# A nanobody against a putative integron gene cassette protein

The target, a putative integron gene cassette protein from an uncultured bacterium: MISNVRRLTQAMASDSQIASVQRLQALFLKLHAIVSSEGGKNLVRNVSHILAILGEAEEDPALSAERVAEARGFYRSMSVVKGEFAEFHIWREDFNERLELNQPLEAIRESIWKEFESHV

The starting nanobody, numbered sequentially along the chain: QVQLQESGGGLVQAGGSLRLSCAASGSWYIIYLWGWYRQAPGKEREQVAGIFRNGRTKYADSVKGRFTISRDNDTVYLQMNSLKPEDTAVYYCAARGYQLTRGGLRQDYWGQGTQVTVSS

Folding the sequences together gives this model.
Amino acid sequence: MISNVRRLTQAMASDSQIASVQRLQALFLKLHAIVSSEGGKNLVRNVSHILAILGEAEEDPALSAERVAEARGFYRSMSVVKGEFAEFHIWREDFNERLELNQPLEAIRESIWKEFESHV
Amino acid sequence: QVQLQESGGGLVQAGGSLRLSCAASGSWYIIYLWGWYRQAPGKEREQVAGIFRNGRTKYADSVKGRFTISRDNDTVYLQMNSLKPEDTAVYYCAARGYQLTRGGLRQDYWGQGTQVTVSS
Repeated sequence: MISNVRRLTQAMASDSQIASVQRLQALFLKLHAIVSSEGGKNLVRNVSHILAILGEAEEDPALSAERVAEARGFYRSMSVVKGEFAEFHIWREDFNERLELNQPLEAIRESIWKEFESHV
Repeated sequence: QVQLQESGGGLVQAGGSLRLSCAASGSWYIIYLWGWYRQAPGKEREQVAGIFRNGRTKYADSVKGRFTISRDNDTVYLQMNSLKPEDTAVYYCAARGYQLTRGGLRQDYWGQGTQVTVSS
């Protein structure tokens, strides 16, 4: 009975982990587009690095949790370094335009944070 | 788009060595996995070796200890030592990554192949 429950649990965790990797890929691709347009080369390089880690996680499900943890650690590190992603926002002279352009960025940040805090 | 170009194939005596190279060119991509594949006449294409962006490698059992994959930026190499007649095949360079111009979907890229012939 325990082996059957473990098998089902492992199958559900594997499906949930694959979905989590794919959601993270989608979020970081959106972030990549924003930083490519509005950020600097350091931000583009850092987001590209996270995307590569997530690509490896997709390719090798056995190492997926380890790769996601690696991506999470790198994201947290880049999010606390002063003068980089922590302070990144889209600047416009017009307040309404600035608000409008930053709403998607802040939604992406929130979604990434939530995804990295959930475990599967 | 990504274009892959192989070089270094040819005819070699059994026990000899060859070094294959594959250069990636193009723009708007993030590659996270490179590989070498081979196809002998009448056989299915098989993976020979792979290397992730972080340096982790994988090898087919039939080539372990004889072949070495390595990477310098977007150029990947396959050093083939102690070659055997059964290594005779067309060798293809392949890459997996994100194509950024179409929403960042994962795509596979293939070279045109290079012939390796190992004579007795």

Every structure and outcome here reflects how a computer model sees the interface, with nothing measured at the bench.

## CDR loops against the target's helices

How does the starting binder respond to Tyr29Glu, Ile30Leu, Lys58Arg and Leu100Tyr?

The variant is predicted to bind more tightly and becomes the template, the design that subsequent mutations build on. In CDR3, Leu100 rested against the target's His32. Tyr100 also reaches the target's Leu29 and Ala33 and hydrogen-bonds to His32 and Ser36, as its ring and hydroxyl allow. Binder position 30 moves from target Ser48 to His32, while positions 29 and 58 only graze the surface. The pose shifts too, so no single mutation can take the credit.

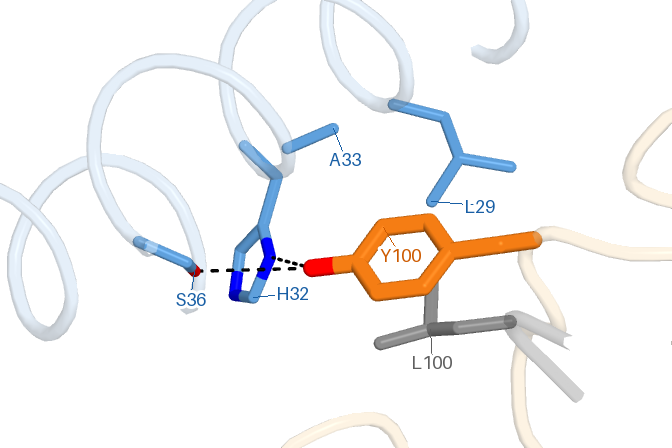
Leu100Tyr near target Leu29, His32, Ala33 and Ser36, with the old side chain gray, the new one orange and target residues blue. Each close-up shows one of several predicted models, with close polar atoms joined by dashes; the text counts only contacts that most of the models share.

What follows from Leu30Tyr, Tyr32Ser and Arg56Tyr?

They are predicted to destabilize the complex severely, and no reliable pose emerges. In the template, CDR1's Tyr32 lies against the target's Ala52, Gly55 and Glu59, and CDR2's Arg56 forms salt bridges with the target's Glu56 and Glu70. Losing the ring, the charge or both could be responsible.

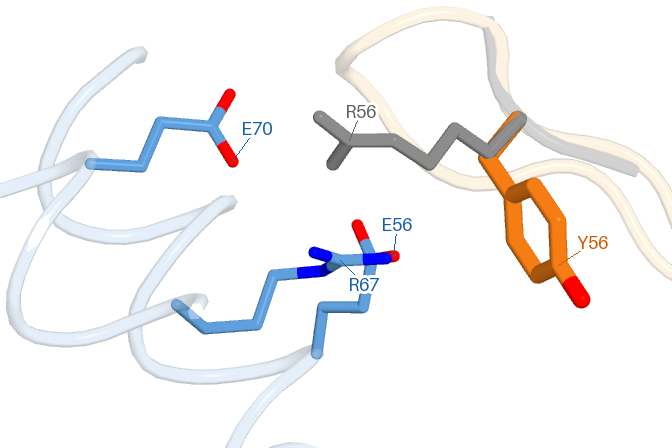
Arg56Tyr laid onto the template's pose, with target Glu56, Arg67 and Glu70.

Suppose Tyr32Ser comes with Leu30Asn and Arg106Tyr instead?

This variant comes out far behind in the prediction, again without a dependable pose. It gives up the binder's Leu30 against target His32 and the charge that CDR3's Arg106 offered to target Glu58. Tyr32Ser is common to both setbacks, which makes it a suspect without proving the case.

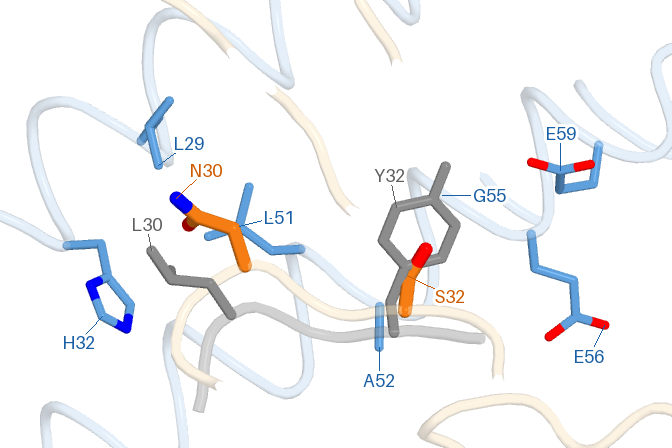
Tyr32Ser and Leu30Asn on the template's pose, near target His32, Ala52, Gly55 and Glu59.

## Around the target's Gly55 and Glu59

How does the template fare with Tyr32Trp, Arg56Pro and Arg96Asp?

It is predicted to bind far more weakly. The binder's Trp32 covers the same residues as tyrosine but lacks the hydrogen bond to target Glu59. Pro56 cannot make arginine's salt bridges, and Asp96, in CDR3, loses the one to target Glu59. The pose shifts, and the binder's Leu33 leaves that glutamate as well.

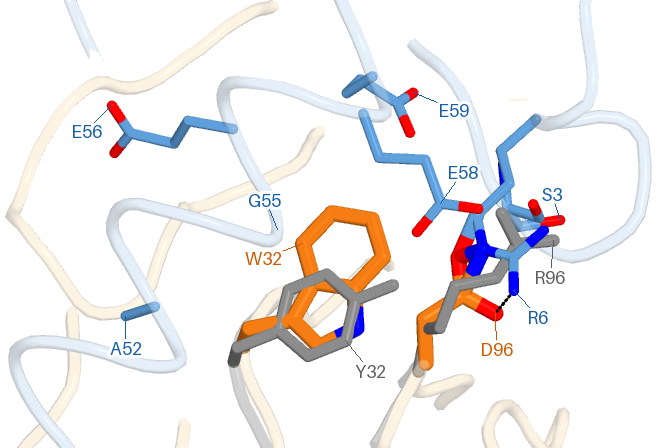
Tyr32Trp and Arg96Asp, with target Ala52, Gly55, Glu58 and Glu59.

And Arg96Asp by itself?

This one mutation is predicted to destabilize the complex greatly, leaving no trustworthy pose. The binder's Arg96 both leaned on target Glu59 and balanced its charge. Aspartate is shorter and negative, so it probably replaces attraction with repulsion. That alone could account for the previous result, which therefore says little about Trp32 or Pro56.

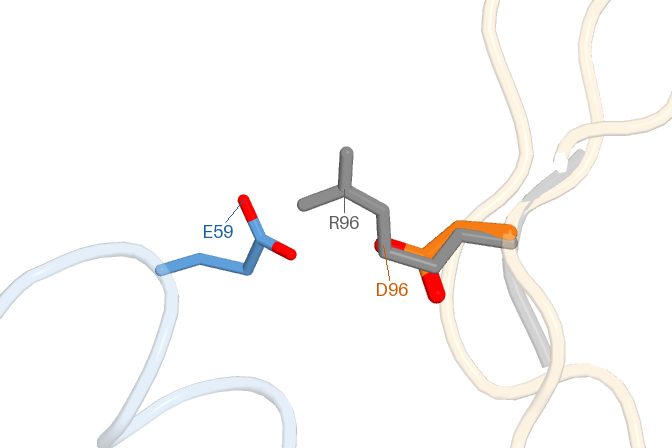
Arg96Asp laid onto the template's pose beside target Glu59.

What does Tyr32His do alone?

The variant comes out behind in the prediction. Histidine still touches the target's Ala52 and Gly55 but loses both packing and hydrogen bonding with Glu59, which gains a salt bridge from the binder's Arg106. Glycine leaves a flat spot on a helix, and a smaller, more polar ring may cover this area less well.

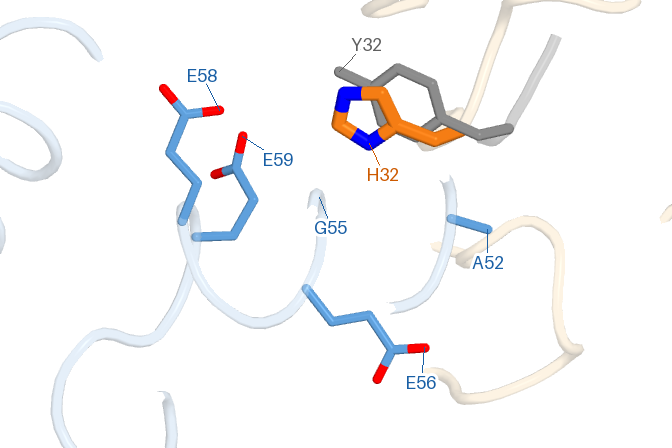
Tyr32His near target Ala52, Gly55 and Glu59.

## CDR2 and the neighbouring loops

What is the effect of Asn54Arg?

It is predicted to stabilize the complex, and this variant becomes the template. CDR2's Asn54 offered a hydrogen bond to target Glu56. Arginine lays its long chain along the target's Ala52 and Ile53 and forms salt bridges with Glu56 and Glu70. Reach and positive charge apparently outweigh the nearness of the target's like-charged Arg67. The binder's Arg56 also gains a salt bridge to target Asp60, while its Tyr32 loses contact with Ala52 and the hydrogen bond to Glu59.

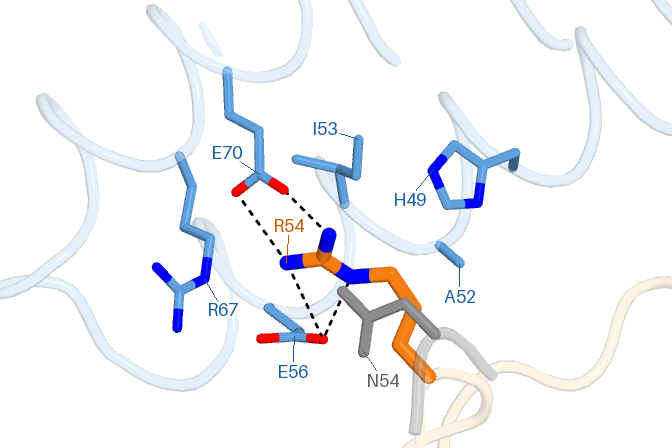
Asn54Arg among target Ala52, Ile53, Glu56, Arg67 and Glu70.

Where do Phe52Met, Arg53Trp and Tyr98Gly leave the binder?

They put it far behind in the prediction. In CDR2, Met52 keeps phenylalanine's contacts with target Glu56 and Glu59, and Trp53 adds target His49 to Ala52. The conspicuous loss is in CDR3, where Tyr98 sat against the target's Gln25, Leu29 and Leu51 and hydrogen-bonded to Gln25 and the backbone of Leu51 and Gly55. Glycine has no side chain to do either job. It is the likeliest cause, though the binder's Arg56 and Arg58 also lose salt bridges.

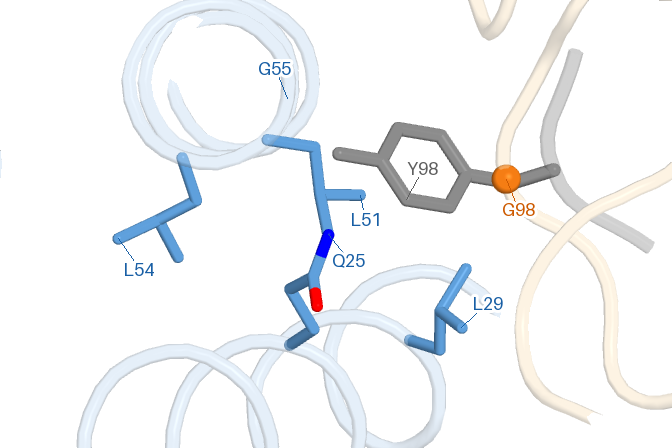
Tyr98Gly with target Gln25, Leu29, Leu51 and Gly55.

What happens with Tyr32Glu, Arg54Phe, Arg56Leu and Tyr100Gly?

The variant is predicted to bind much more weakly, and in a different pose. The binder's Glu32 leaves target Gly55 and Glu59 for Ser48, Phe54 meets target His49 with no salt bridges, Leu56 has no lasting contact, and Gly100 merely skims the surface. Removing positive charges and adding a negative one probably suits this acidic face poorly, but the tyrosine rings are lost at the same time.

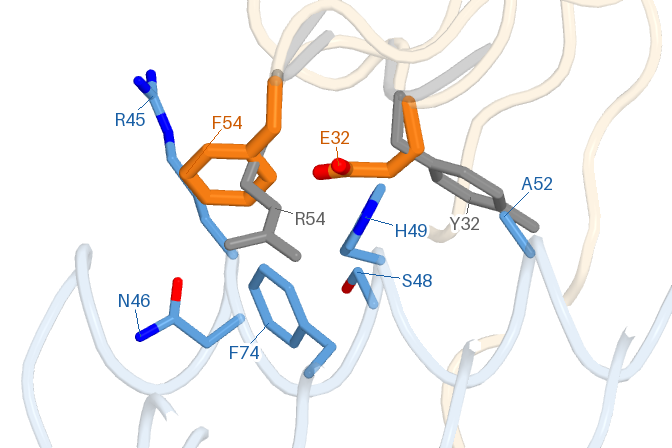
Arg54Phe and Tyr32Glu near target Ser48 and His49, with the template laid onto the new pose.

How do Ile31Val, Tyr32Phe, Gln99Ser and Arg102Ser compare with the template?

They come out about level in the prediction and are not kept. Binder positions 31 and 102 make no lasting contact before or after, and 99 only brushes target Leu29. Phe32 covers the target's Ala52, Gly55 and Glu59 without the hydrogen bond that tyrosine now makes to Glu58, suggesting that the ring matters more than its hydroxyl.

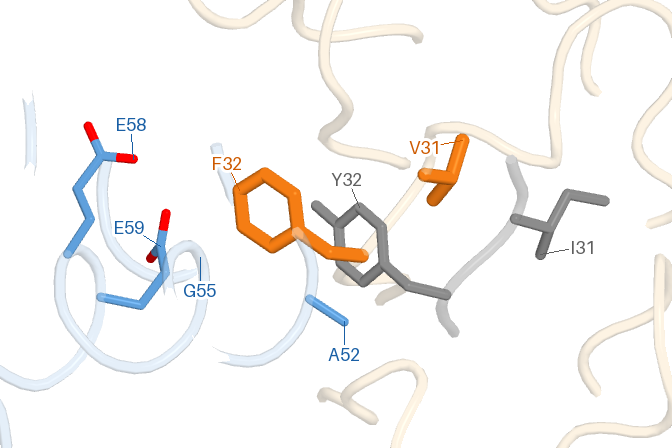
Tyr32Phe and Ile31Val, with target Ala52, Gly55, Glu58 and Glu59.

What comes of Leu33Ile, Arg56Met, Tyr98Arg and Tyr100Thr?

The set is predicted to destabilize the complex sharply, with no convincing pose. It removes both CDR3 tyrosines from around target Leu29, takes away the charge facing target Glu56 and Asp60, and reshapes a side chain touching target Glu59. Arginine seems a poor match for the leucines around Tyr98, but the causes cannot be separated.

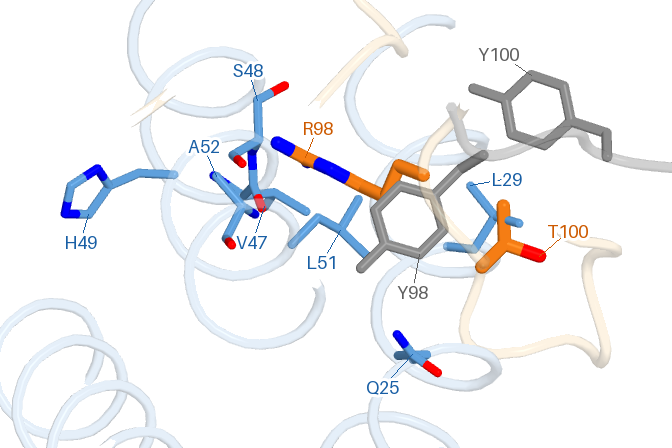
Tyr98Arg and Tyr100Thr on the template's pose, near target Gln25, Leu29 and Leu51.

What about Tyr32Arg, Phe52Ile, Arg53Lys and Arg56Tyr?

The prediction places this variant far behind and settles on no pose. The binder's rings at 32 and 52, which covered the target's Gly55, Glu56 and Glu59, are gone, as is the charge at 56. Positive charge added at 32 evidently does not make up for the combined changes.

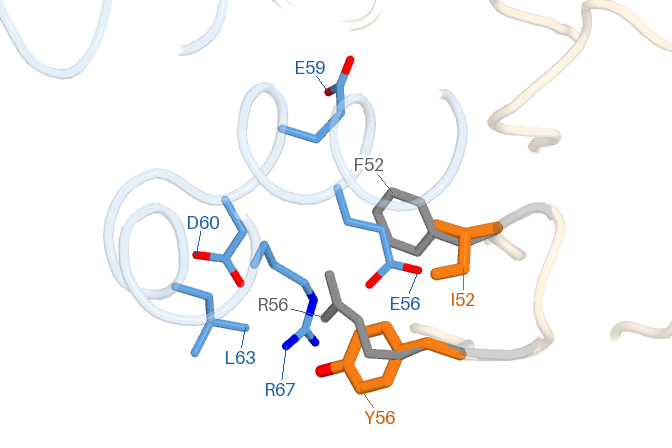
Arg56Tyr and Phe52Ile on the template's pose, near target Glu56, Glu59 and Asp60.

How does the binder respond to Arg53His, Arg54His, Tyr98Leu and Tyr100Phe?

It is predicted to bind far more weakly. The histidines make hydrogen bonds to the target's His49 and Glu56, but binder position 54 loses its salt bridges. Leu98 preserves tyrosine's packing without its hydrogen bonds, and Phe100 moves toward target Ala26 and Lys30, losing the bond to His32. Plenty of contact remains, so the particular charged and polar pairings may be what counts.

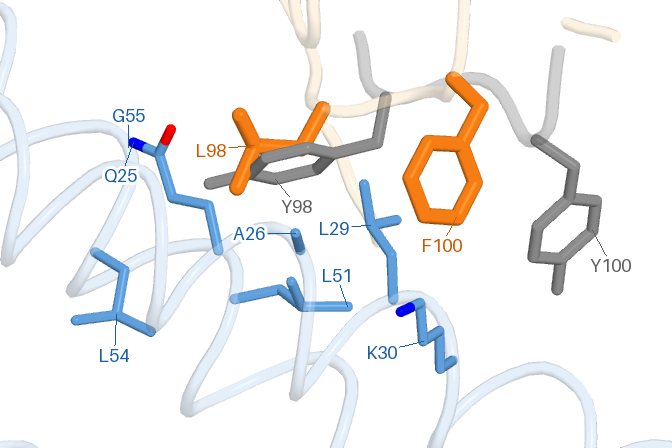
Tyr98Leu and Tyr100Phe among target Gln25, Ala26, Leu29, Lys30 and Leu51.

## The acidic patch and its margins

What results from Tyr32Phe, Arg96Lys and Arg106Ser?

This variant comes out ahead in the prediction and takes over as the template. The binder's Phe32 rests on target Gly55. Lys96 stays positive and lies against target Glu59, though without arginine's salt bridge, and Ser106 replaces a salt bridge to target Glu58 with a hydrogen bond. Elsewhere, the binder's Arg58 gains a salt bridge to Glu59 and Tyr100 settles against target His32. The contacts do not clearly explain the gain, and no mutation is tested alone.

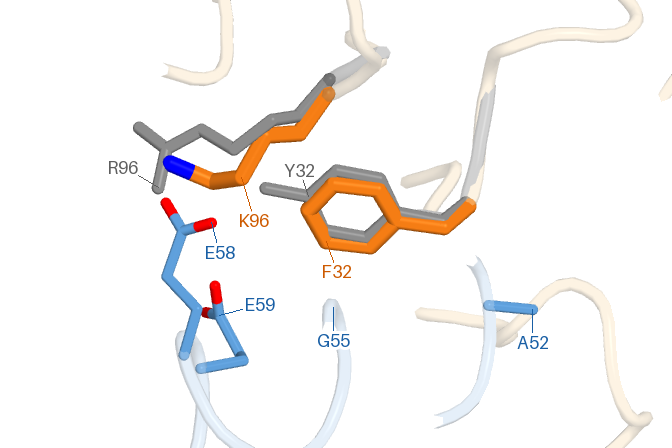
Tyr32Phe and Arg96Lys beside target Gly55, Glu58 and Glu59.

What do Phe52Met, Arg54Gly, Arg58Leu and Gly104Pro do?

Together they are predicted to destabilize the complex substantially. The pose shifts, and although the binder's Met52 keeps its contacts, Gly54 and Pro104 have no stable partners and Leu58 loses the salt bridges to target Glu59 and Asp60. Since Arg54 helped when introduced alone, its removal is a plausible contributor.

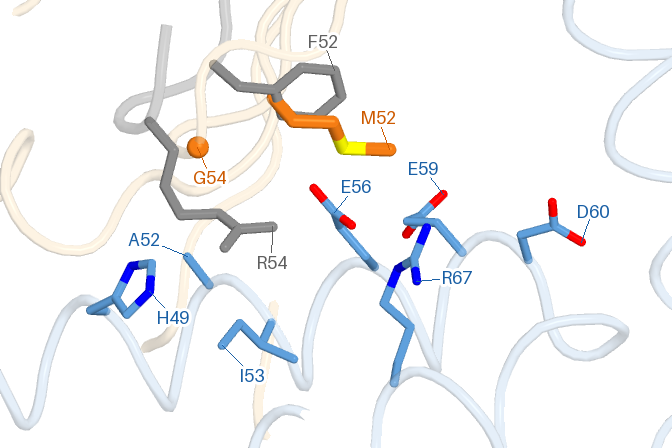
Arg54Gly and Phe52Met, with target Ala52, Ile53, Glu56 and Glu59.

How does a variant carrying Arg56Asn, Tyr98Gln and Gln99Lys fare?

It is predicted to bind much more weakly. The binder's Asn56 only grazes target Glu56, without salt bridges there or to Asp60. Gln98 retains hydrogen bonds to target Gln25 and the Leu51 backbone but not to Gly55, and Lys99 remains peripheral. The pose shifts, and the binder's Tyr100 loses its bond to target His32. Either the lost charge or the lost ring could be behind this.

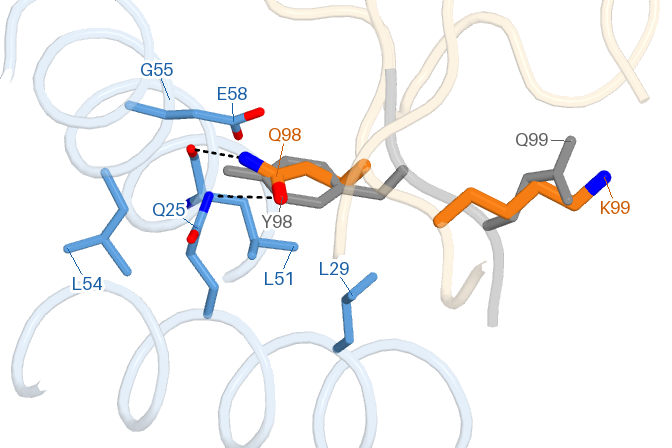
Tyr98Gln and Gln99Lys near target Gln25, Leu29, Leu51 and Gly55.

What is the outcome of Leu33Tyr, Arg53Lys and Leu105Phe?

Predicted binding is essentially unchanged, and the template stays. The binder's Tyr33 and Lys53 keep the contacts with target Glu59 and Ala52, respectively, while Phe105 sits more fully on target Gln22. The binder's Lys96 gains a salt bridge to target Glu58, but Leu30 leaves target His32. These positions appear to allow some variety.

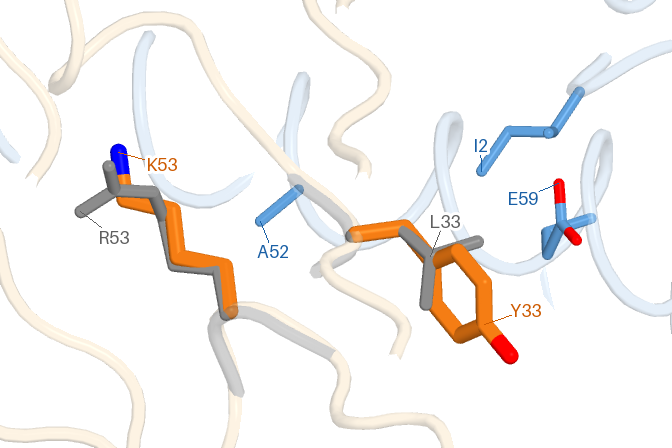
Leu33Tyr and Arg53Lys with target Ala52 and Glu59, the template laid onto the new pose.

What does Arg58Met do on its own?

The variant comes out roughly even in the prediction and is not adopted. The binder's Arg58 formed salt bridges with target Glu59 and Asp60, whereas methionine makes no lasting contact. Those bridges seem to add little, perhaps because water competes for the charges.

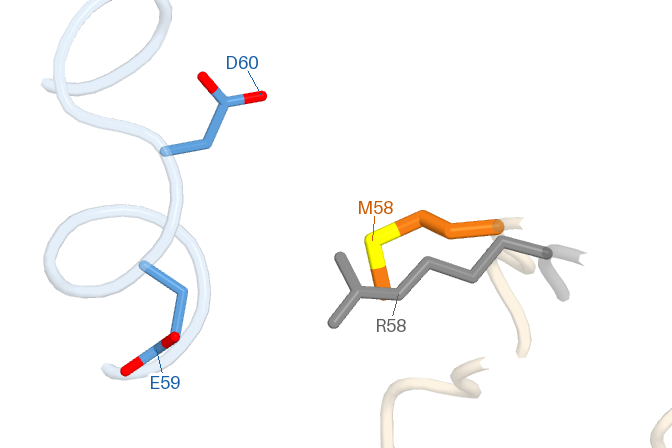
Arg58Met beside target Glu59 and Asp60.

And Ser106Thr?

It is predicted to leave the stability of the complex about the same, so serine stays. Threonine only brushes target Glu58, to which serine hydrogen-bonded, while the binder's Lys96 picks up a salt bridge to that glutamate. Serine's bond appears dispensable or easily compensated.

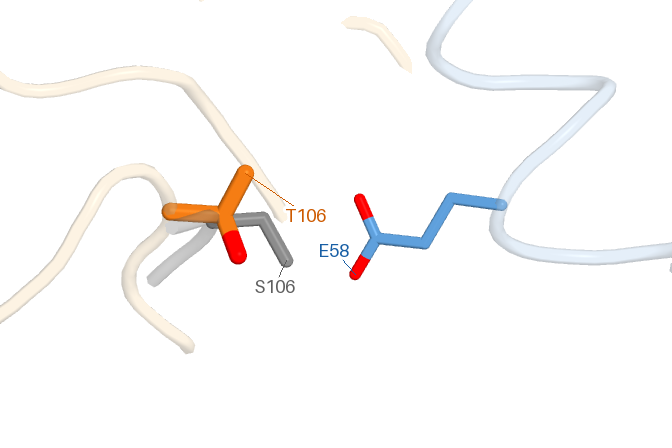
Ser106Thr beside target Glu58.

## The interface as a whole

The best design carries Tyr29Glu, Ile30Leu, Tyr32Phe, Asn54Arg, Lys58Arg, Arg96Lys, Leu100Tyr and Arg106Ser. It comes out far ahead of the starting nanobody in the prediction, with a confidently modelled interface.

Its sequence: QVQLQESGGGLVQAGGSLRLSCAASGSWELIFLWGWYRQAPGKEREQVAGIFRRGRTRYADSVKGRFTISRDNDTVYLQMNSLKPEDTAVYYCAAKGYQYTRGGLSQDYWGQGTQVTVSS

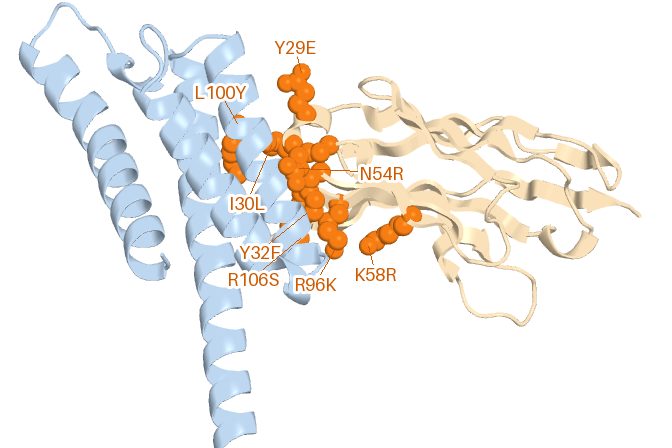
The final complex, with the target pale blue, the binder pale orange and side chains that differ from the start as orange spheres.

The predictions favor positive charge at particular places along the target's acidic face. The clearest cases are binder position 54, where arginine reaches target Glu56 and Glu70, and position 96, where arginine or lysine meets target Glu59. Arg56, facing target Glu56 and Asp60, also looks worth keeping, although it is never changed alone.

They also favor aromatic rings against the helices: phenylalanine or tyrosine at binder position 32 over target Gly55, Tyr98 between target Gln25, Leu29 and Leu51, and Tyr100 at target Leu29, His32 and Ala33. The two tyrosines combine packing with hydrogen bonds, though the evidence for them, as for the binder's Phe52, comes from combined mutations.

Binder positions 31, 33, 53, 58, 99, 102, 105 and 106 accept at least some substitutions with little predicted effect. The predictions argue against aspartate at 96, histidine at 32, and combinations that strip away the CDR2 arginines at 54 and 56 or the CDR3 tyrosines at 98 and 100.